# Tuning a nanobody against a plant DHHA1 domain protein

The target is a DHHA1 domain-containing protein from flowering plants (Mesangiospermae), and the sequence here may be just one domain of it.

Target: MSIQMGSYLIRLLELDPEQVISRGQVTLSQKQTLIDDCLQKSFEIALGCGQFGNCLAVNADAISMLRSELGNQLANKSRNSNLRAIGAVVYKVPELNNDEMLKISLRSLGQEDMTSISQEFGGGGHRNASSFLLSVAEFEKWKVGAEPSNAETA

Starting nanobody: DVQLVESGGGLVQPGGSLRLSCAASGDIFIFSLLGWYRQAPGKQRELVATIQRYNDTDYADSVKGRFTISRDNAKNTVYLQMNSLRPEDTAVYYCNAVRAISVDELYVYWGQGTLVTVSS

Co-folded model of the target and the binder:
Amino acid sequence: MSIQMGSYLIRLLELDPEQVISRGQVTLSQKQTLIDDCLQKSFEIALGCGQFGNCLAVNADAISMLRSELGNQLANKSRNSNLRAIGAVVYKVPELNNDEMLKISLRSLGQEDMTSISQEFGGGGHRNASSFLLSVAEFEKWKVGAEPSNAETA
Amino acid sequence: DVQLVESGGGLVQPGGSLRLSCAASGDIFIFSLLGWYRQAPGKQRELVATIQRYNDTDYADSVKGRFTISRDNAKNTVYLQMNSLRPEDTAVYYCNAVRAISVDELYVYWGQGTLVTVSS
């Protein structure tokens, strides 16, 4: 019998009443796996086209509910890469029905204050957790080493 | 709270021009993104153009080169200049504004719409 990976996850969610804490523990383990997969696909951005230094970013459309922990771990990865200790978690907002708009959720470590960054882009938050909206087109300008989107190089 | 009121719609011949205005009841600089959407009869609402706080713009492919979005922060107004209009531009046009209030919350504002009819 051939069983896909999705079938395995369905079986882990079938819990009896004594498995409520176990469901939480399984969810935590699977959560970290999702975060790790996302972190492996991180890429460098120049915040505000370089106005605010460089950090790592990830596309988190599939796991945007995990943005806080993902962002904190990404900020660590940025610091370990000698970038600003900021993690940029990037995802679309389905409720807007607008594929050209992104929410940028920032997390930072320690003394990195991101309030001025979010204010520059009309966002909100506090010192170590903030967010703002940005167009896909503008965000592409922030990507370090991004290729032009046209075909003249091919 | 902030209200958006569109104006400038109407009947125009193909090839003609219209300028839509969206007047906000408050400071439009607070919005992360301002834009125009449209909905033609029997179709889903689609994005037309967006403008960010510092005037970075983006356009749907169907209107590039013909439509221009702009903003006047002093008048709290967003504009859509529509040139070289075609019958397929016929739709109700909606002003949209989006504000990130906190780490996890967005406020999304819509106007009531203004009708643009392009017919020969």

The site includes strands bearing target Met101, Lys103 and Leu133, a helix ending in Glu120 and Phe121, and the glycine-rich loop that follows. Numbering is sequential along each chain, with no antibody scheme applied.

Every structure and outcome here is computed, and none is measured. Each variant is compared with the parent, the best design so far.

## 1. Arginine 53 to lysine, tyrosine 54 to glutamate

This CDR2 pair is predicted to be neutral, so the parent stays. Binder Arg53 lies against target Phe121 and Gly122 and hydrogen-bonds to the Gln119 backbone, whereas lysine only grazes Gly122. Glu54 loses tyrosine's faint contact with target Glu120. The contacts do not explain why these losses are tolerated.

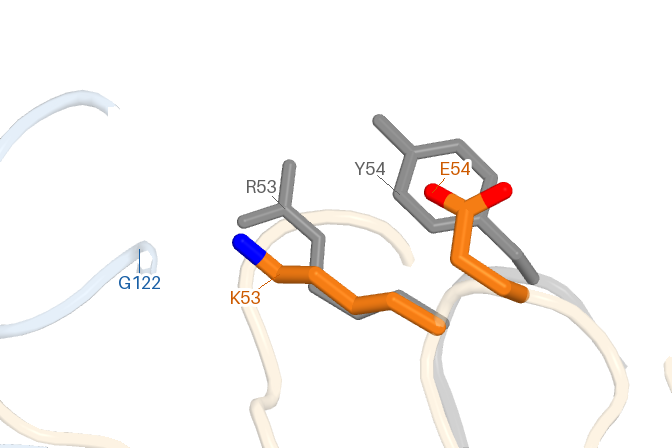
Lys53 and Glu54 near target Gly122, with old side chains gray, new ones orange and target residues blue. These views use one predicted model apiece and draw its polar contacts as dashes; a bond that most other predictions lack is treated as absent in the text.

## 2. Leucine 33 to asparagine, valine 98 to arginine

Predicted binding is weaker, and the pair is dropped. Binder Leu33 in CDR1 touches target Met101, while Val98 in CDR3 meets target Leu96 and Leu133. The variant has no reliable pose, but both substitutions bring polar groups to a hydrophobic surface, so either could be responsible.

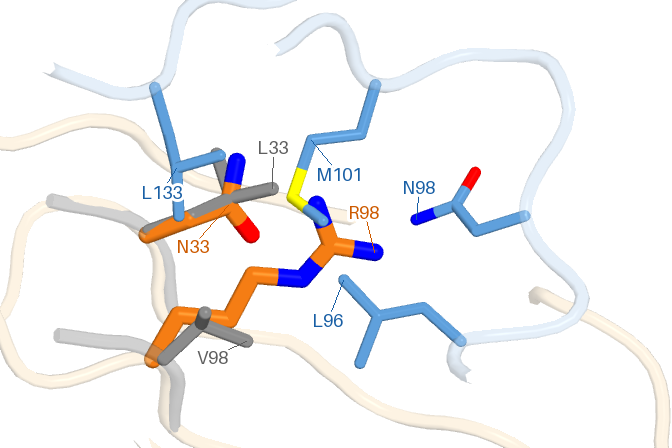
Asn33 and Arg98 overlaid on the parent's pose, near target Leu96, Met101 and Leu133.

## 3. Aspartate 104 to glutamate

This variant scores below the parent and is discarded. Binder Asp104 in CDR3 forms a salt bridge with target Arg67. Glutamate keeps the charge but yields no dependable pose, suggesting that side-chain length matters too.

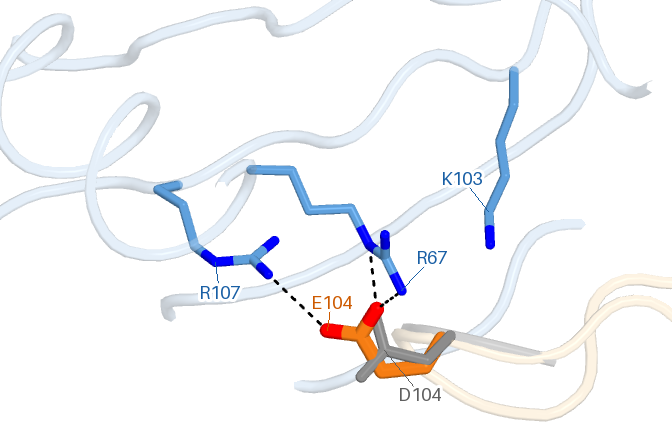
Aspartate 104 to glutamate, beside target Arg67, Lys103 and Arg107.

## 4. Arginine 53 to lysine, valine 103 to glutamine

Computed binding goes down, and neither substitution is kept. Binder Val103 rests on target Ala129, its backbone hydrogen-bonding to Lys103 and Ser131. The variant's placement is uncertain. Since Lys53 is tolerated in variant 1, suspicion falls on the longer, polar glutamine, though it is never tested alone.

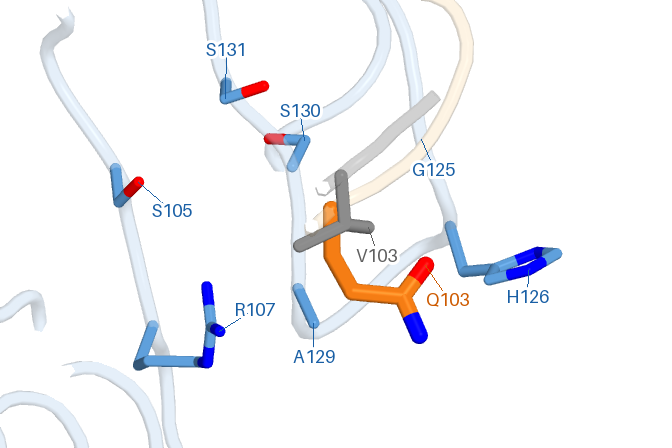
Valine 103 to glutamine, near target His126, Ala129 and Ser131.

## 5. Serine 102 to glutamate

The variant scores level with the parent, which stays. Binder Ser102 has a backbone hydrogen bond to target Ser131, while glutamate merely brushes that residue and the nearby loop. Binder Asp104 gains a salt bridge to target Lys103, but binder Ser32 loses touch with target Leu133. Gains and losses may cancel.

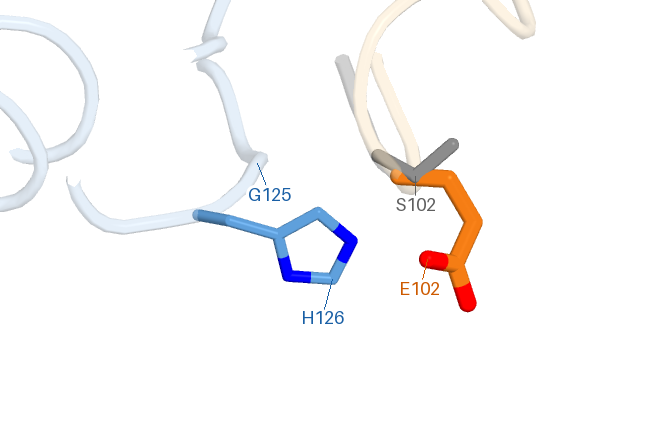
Serine 102 to glutamate, beside target Gly125 and His126.

## 6. Arginine 53 to tyrosine

Predicted binding is stronger, and this becomes the parent. Tyrosine gives up arginine's hydrogen bond to target Gln119 but lies across Glu120, Phe121 and Gly122. Its flat ring plausibly suits this junction of helix and loop.

The pose also shifts. Binder Leu33, Gln52 and Tyr54 gain contacts with target Leu133, Met101 and Phe121 respectively, while binder Leu106 leaves Leu133 and Ser102 loses its backbone hydrogen bond.

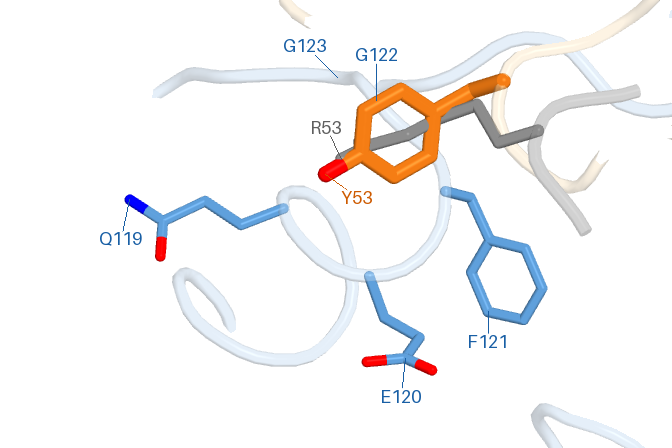
Arginine 53 to tyrosine, against target Glu120, Phe121 and Gly122.

## 7. Tyrosine 53 to proline

Computed binding falls sharply, so tyrosine stays. No reliable pose emerges. Proline removes the ring that covers target Glu120 through Gly122, and its constrained backbone may also distort CDR2.

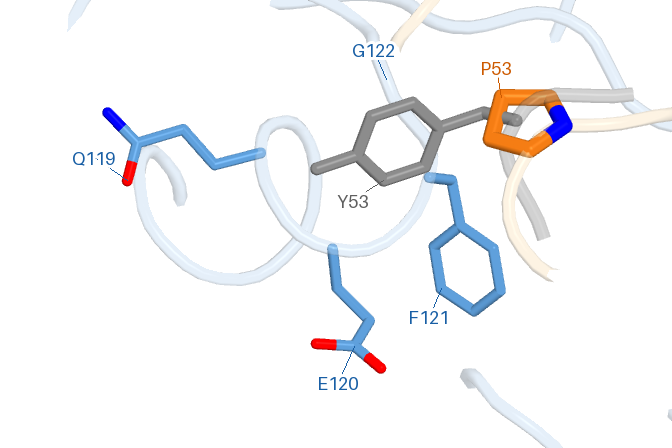
Tyrosine 53 to proline, beside target Gln119 through Gly122.

## 8. Alanine 100 to arginine, aspartate 104 to proline

The pair is predicted to be strongly deleterious and is dropped. Binder Ala100 skims the target's glycine loop, where arginine may be too bulky. In this parent, Asp104 forms salt bridges with target Arg67 and Arg107 and hydrogen-bonds to Ser105, which proline's side chain cannot do. The pose is unresolved, and the two effects cannot be separated.

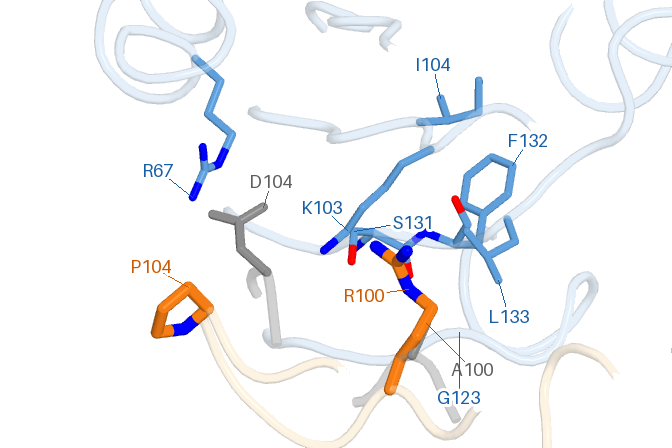
Arg100 and Pro104 overlaid on the parent's pose, near target Arg67, Lys103 and Gly123.

## 9. Isoleucine 30 to phenylalanine, tyrosine 53 to serine

This combination scores below the parent and is set aside. Binder position 30, in CDR1, makes no lasting target contact with either residue. Ser53 loses tyrosine's contacts with target Glu120, Phe121 and Gly122, the likelier cause, although an indirect effect of Phe30 remains possible.

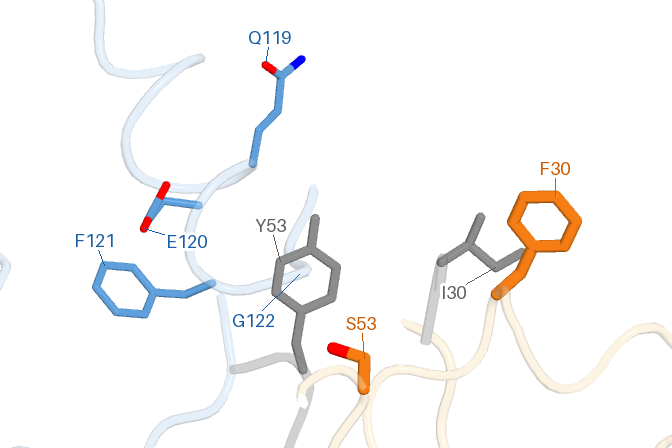
Phe30 and Ser53, with target Gln119 through Gly122.

## 10. Serine 32 to isoleucine

Predicted binding is much weaker, and the parent stands. Binder Ser32 in CDR1 touches target Leu133 and hydrogen-bonds to the Gly122 backbone. Isoleucine gives no trustworthy pose, perhaps because its branched side chain needs more room than this spot offers.

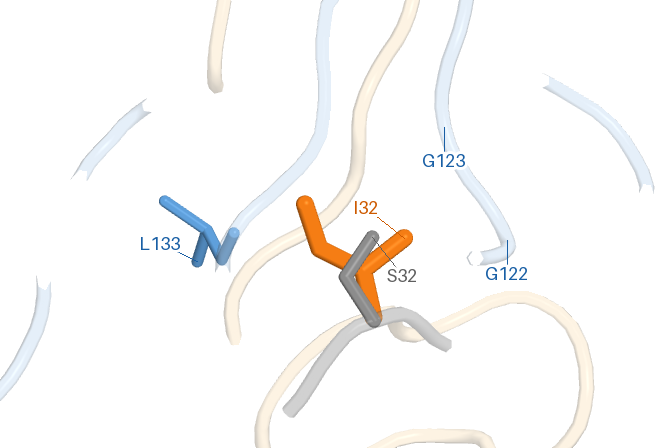
Serine 32 to isoleucine, near target Gly122, Gly123 and Leu133.

## 11. Leucine 106 to proline

This substitution is predicted to impair binding severely and is rejected. Binder Leu106 in CDR3 makes hydrophobic contact with target Val93. Proline has less reach and no backbone NH, so it may upset both packing and loop shape, though the pose is too uncertain to tell.

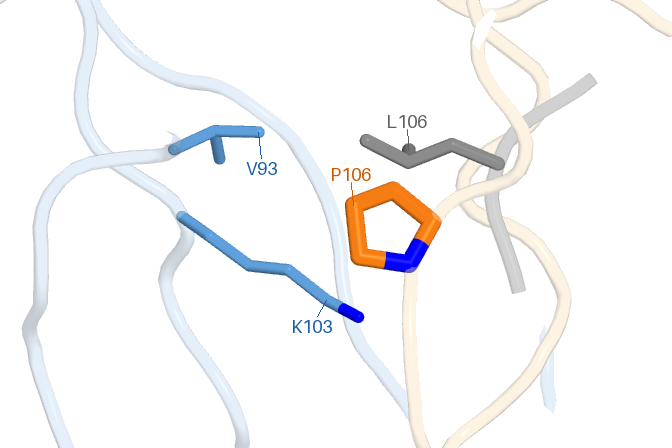
Leucine 106 to proline, beside target Val93 and Lys103.

## 12. Glutamine 52 to lysine

The variant scores far below the parent and is discarded. Binder Gln52 in CDR2 fits against target Met101, Leu134 and Ser135, hydrogen-bonding to the Ser135 backbone. Lysine, which yields no reliable pose, would probably place a charge against a largely nonpolar surface.

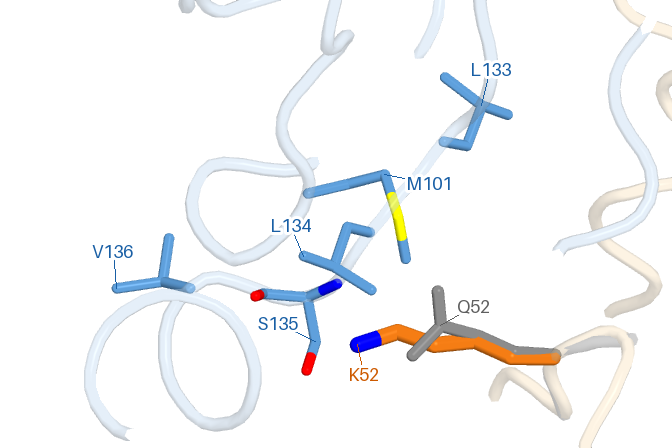
Lys52 overlaid on the parent's pose, near target Met101, Leu134 and Ser135.

## 13. Leucine 33 to lysine, aspartate 56 to asparagine

Computed binding drops steeply, and both substitutions are left behind. Binder Leu33 now touches target Met101 and Leu133, a poor setting for a charge. Asp56 in CDR2 hydrogen-bonds to target Ser135 near the like-charged Glu138, so asparagine looks the milder change. Lysine is thus the likelier cause, but it is not isolated and the pose is uncertain.

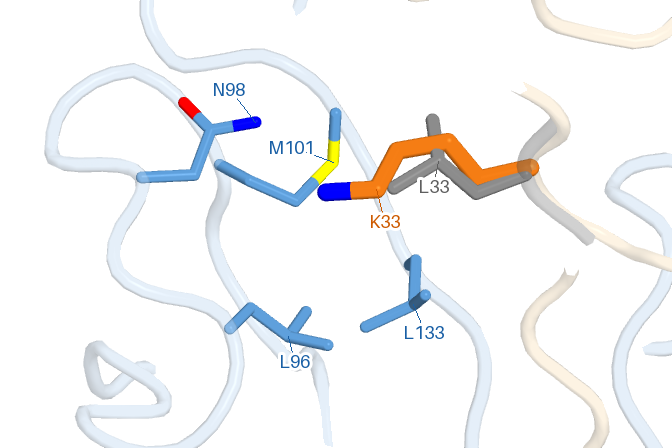
Lys33 overlaid on the parent's pose, near target Leu96, Met101 and Leu133.

## 14. Alanine 100 to valine

This substitution is predicted to improve binding and is carried forward. Binder Ala100 only skims target Gly122 through Gly124, whereas valine settles against Gly123 and Leu133. Its extra methyl groups probably fill a small gap beside the hydrophobic surface.

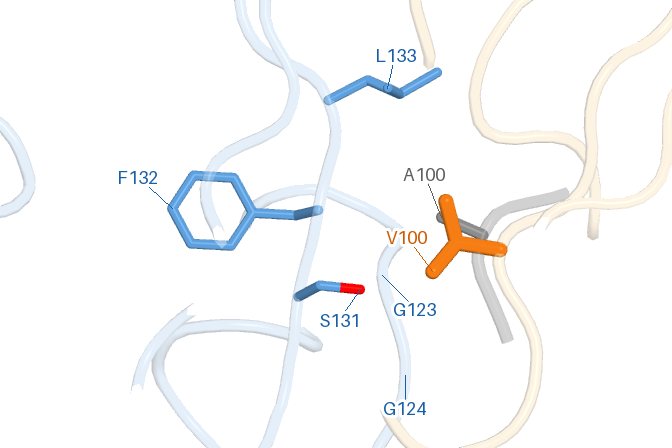
Alanine 100 to valine, between target Gly123 and Leu133.

## 15. Glutamine 52 to aspartate

Predicted binding is far weaker, so glutamine remains. Binder Gln52 rests on target Met101 in this parent, and the shorter aspartate gives no dependable pose. With lysine also scoring poorly, the position appears to disfavor charge of either sign.

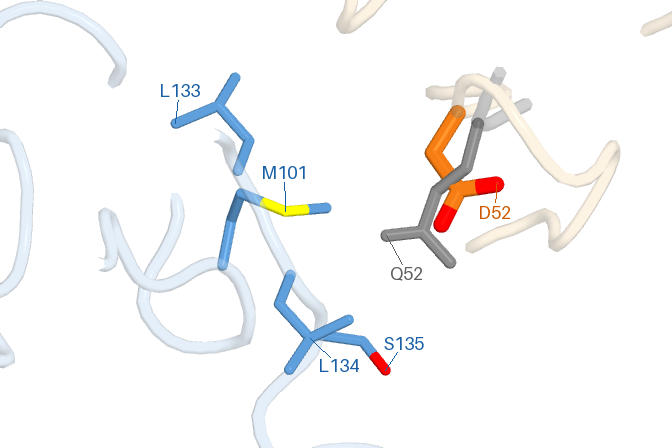
Glutamine 52 to aspartate, near target Met101, Leu133 and Ser135.

## 16. Leucine 106 to arginine

The variant scores far below the parent and is dropped. Binder Leu106 sits against target Val93 and Lys103. The new pose is unresolved, but arginine would bring a positive charge to a nonpolar contact beside another positive residue. Together with proline, this suggests a need for leucine's hydrophobic reach.

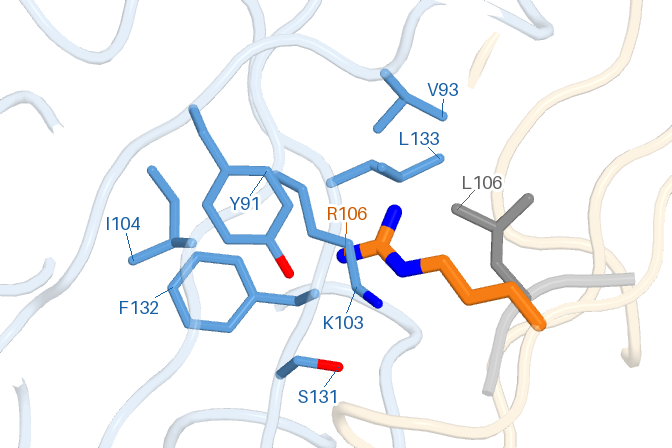
Arg106 overlaid on the parent's pose, near target Val93, Lys103 and Leu133.

## 17. Serine 32 to alanine, tyrosine 54 to arginine

Computed binding goes up, and both substitutions join the parent. Binder Ala32 keeps its contact with target Leu133 but loses the hydrogen bond to Gly122. Arg54 retains tyrosine's contact with target Phe121 and adds a salt bridge to Glu120, and binder Gln52 gains a hydrogen bond to target Ser135.

The salt bridge is an appealing explanation, but neither substitution is tested alone. Alanine's acceptance does suggest that isoleucine's problem at position 32 is size.

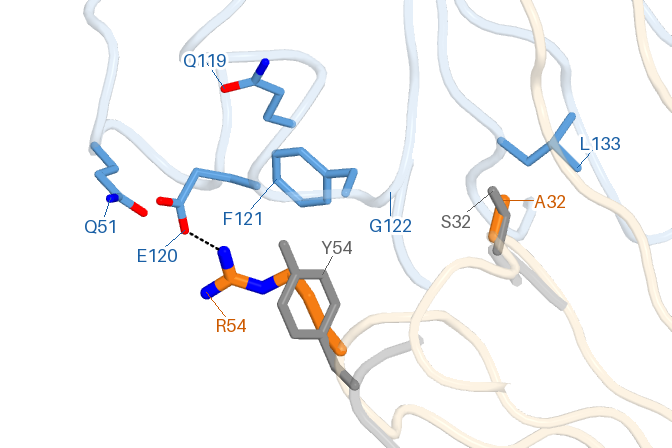
Ala32 and Arg54, with target Glu120, Phe121, Gly122 and Leu133.

## 18. Tyrosine 107 to asparagine

This substitution is predicted to be neutral, and the parent is retained. Binder Tyr107 in CDR3 leans on target Tyr8 and Leu9, while asparagine makes no persistent contact. The ring's contacts apparently contribute little.

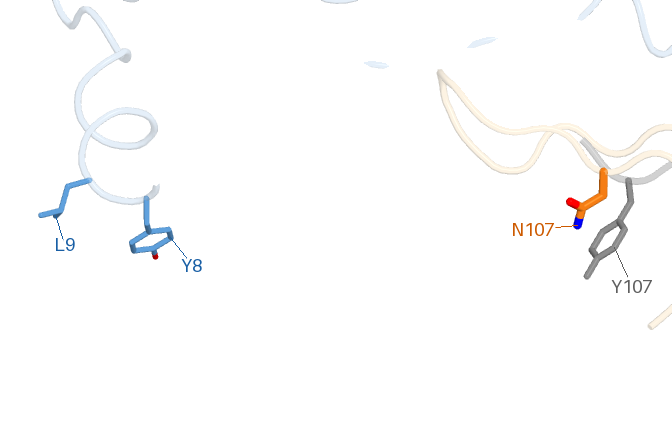
Tyrosine 107 to asparagine, beside target Tyr8 and Leu9.

## What the predictions favor

The best design is variant 17, which combines Ala32, Tyr53, Arg54 and Val100. It scores far above the starting nanobody, and its interface is predicted with confidence.

Final nanobody: DVQLVESGGGLVQPGGSLRLSCAASGDIFIFALLGWYRQAPGKQRELVATIQYRNDTDYADSVKGRFTISRDNAKNTVYLQMNSLRPEDTAVYYCNAVRVISVDELYVYWGQGTLVTVSS

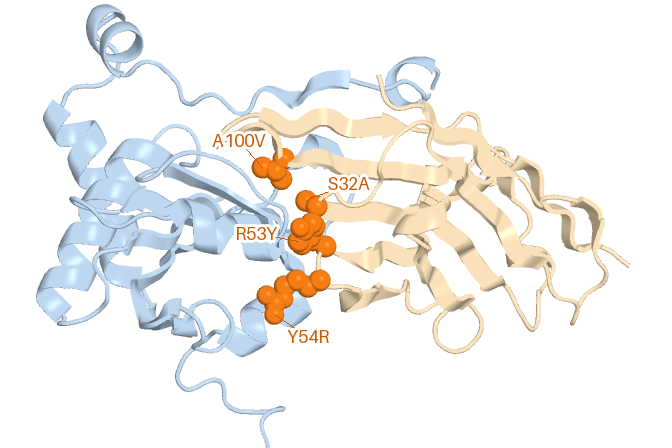
The final complex, with the target pale blue, the binder pale orange and side chains that differ from the start as orange spheres.

At the center, the predictions favor hydrophobic cover for target Leu96, Met101 and Leu133, supplied by binder Leu33, Val98 and Val100. Alongside, position 32 suits a small residue and position 52 a neutral glutamine that reaches target Ser135. At the helix end, tyrosine is the best residue tried at binder position 53. Arginine at 54 complements target Glu120, though it shares its credit with Ala32.

In CDR3, the predictions favor Val103 against target Ala129, the short acidic Asp104 by target Arg67, and Leu106 against target Val93. The final model also pairs the backbones of binder residues 104, 106 and 108 with target Leu12, Ile10 and Tyr8. Binder positions 102 and 107 each tolerate the replacement tried.

The changes to avoid are charge at binder positions 52 and 106, bulk at 32, extra length at 104, and proline at 53 or 106. Polar or charged residues at 33, 98 and 103, arginine at 100 and proline at 104 also look unfavorable, although that evidence comes only from paired substitutions.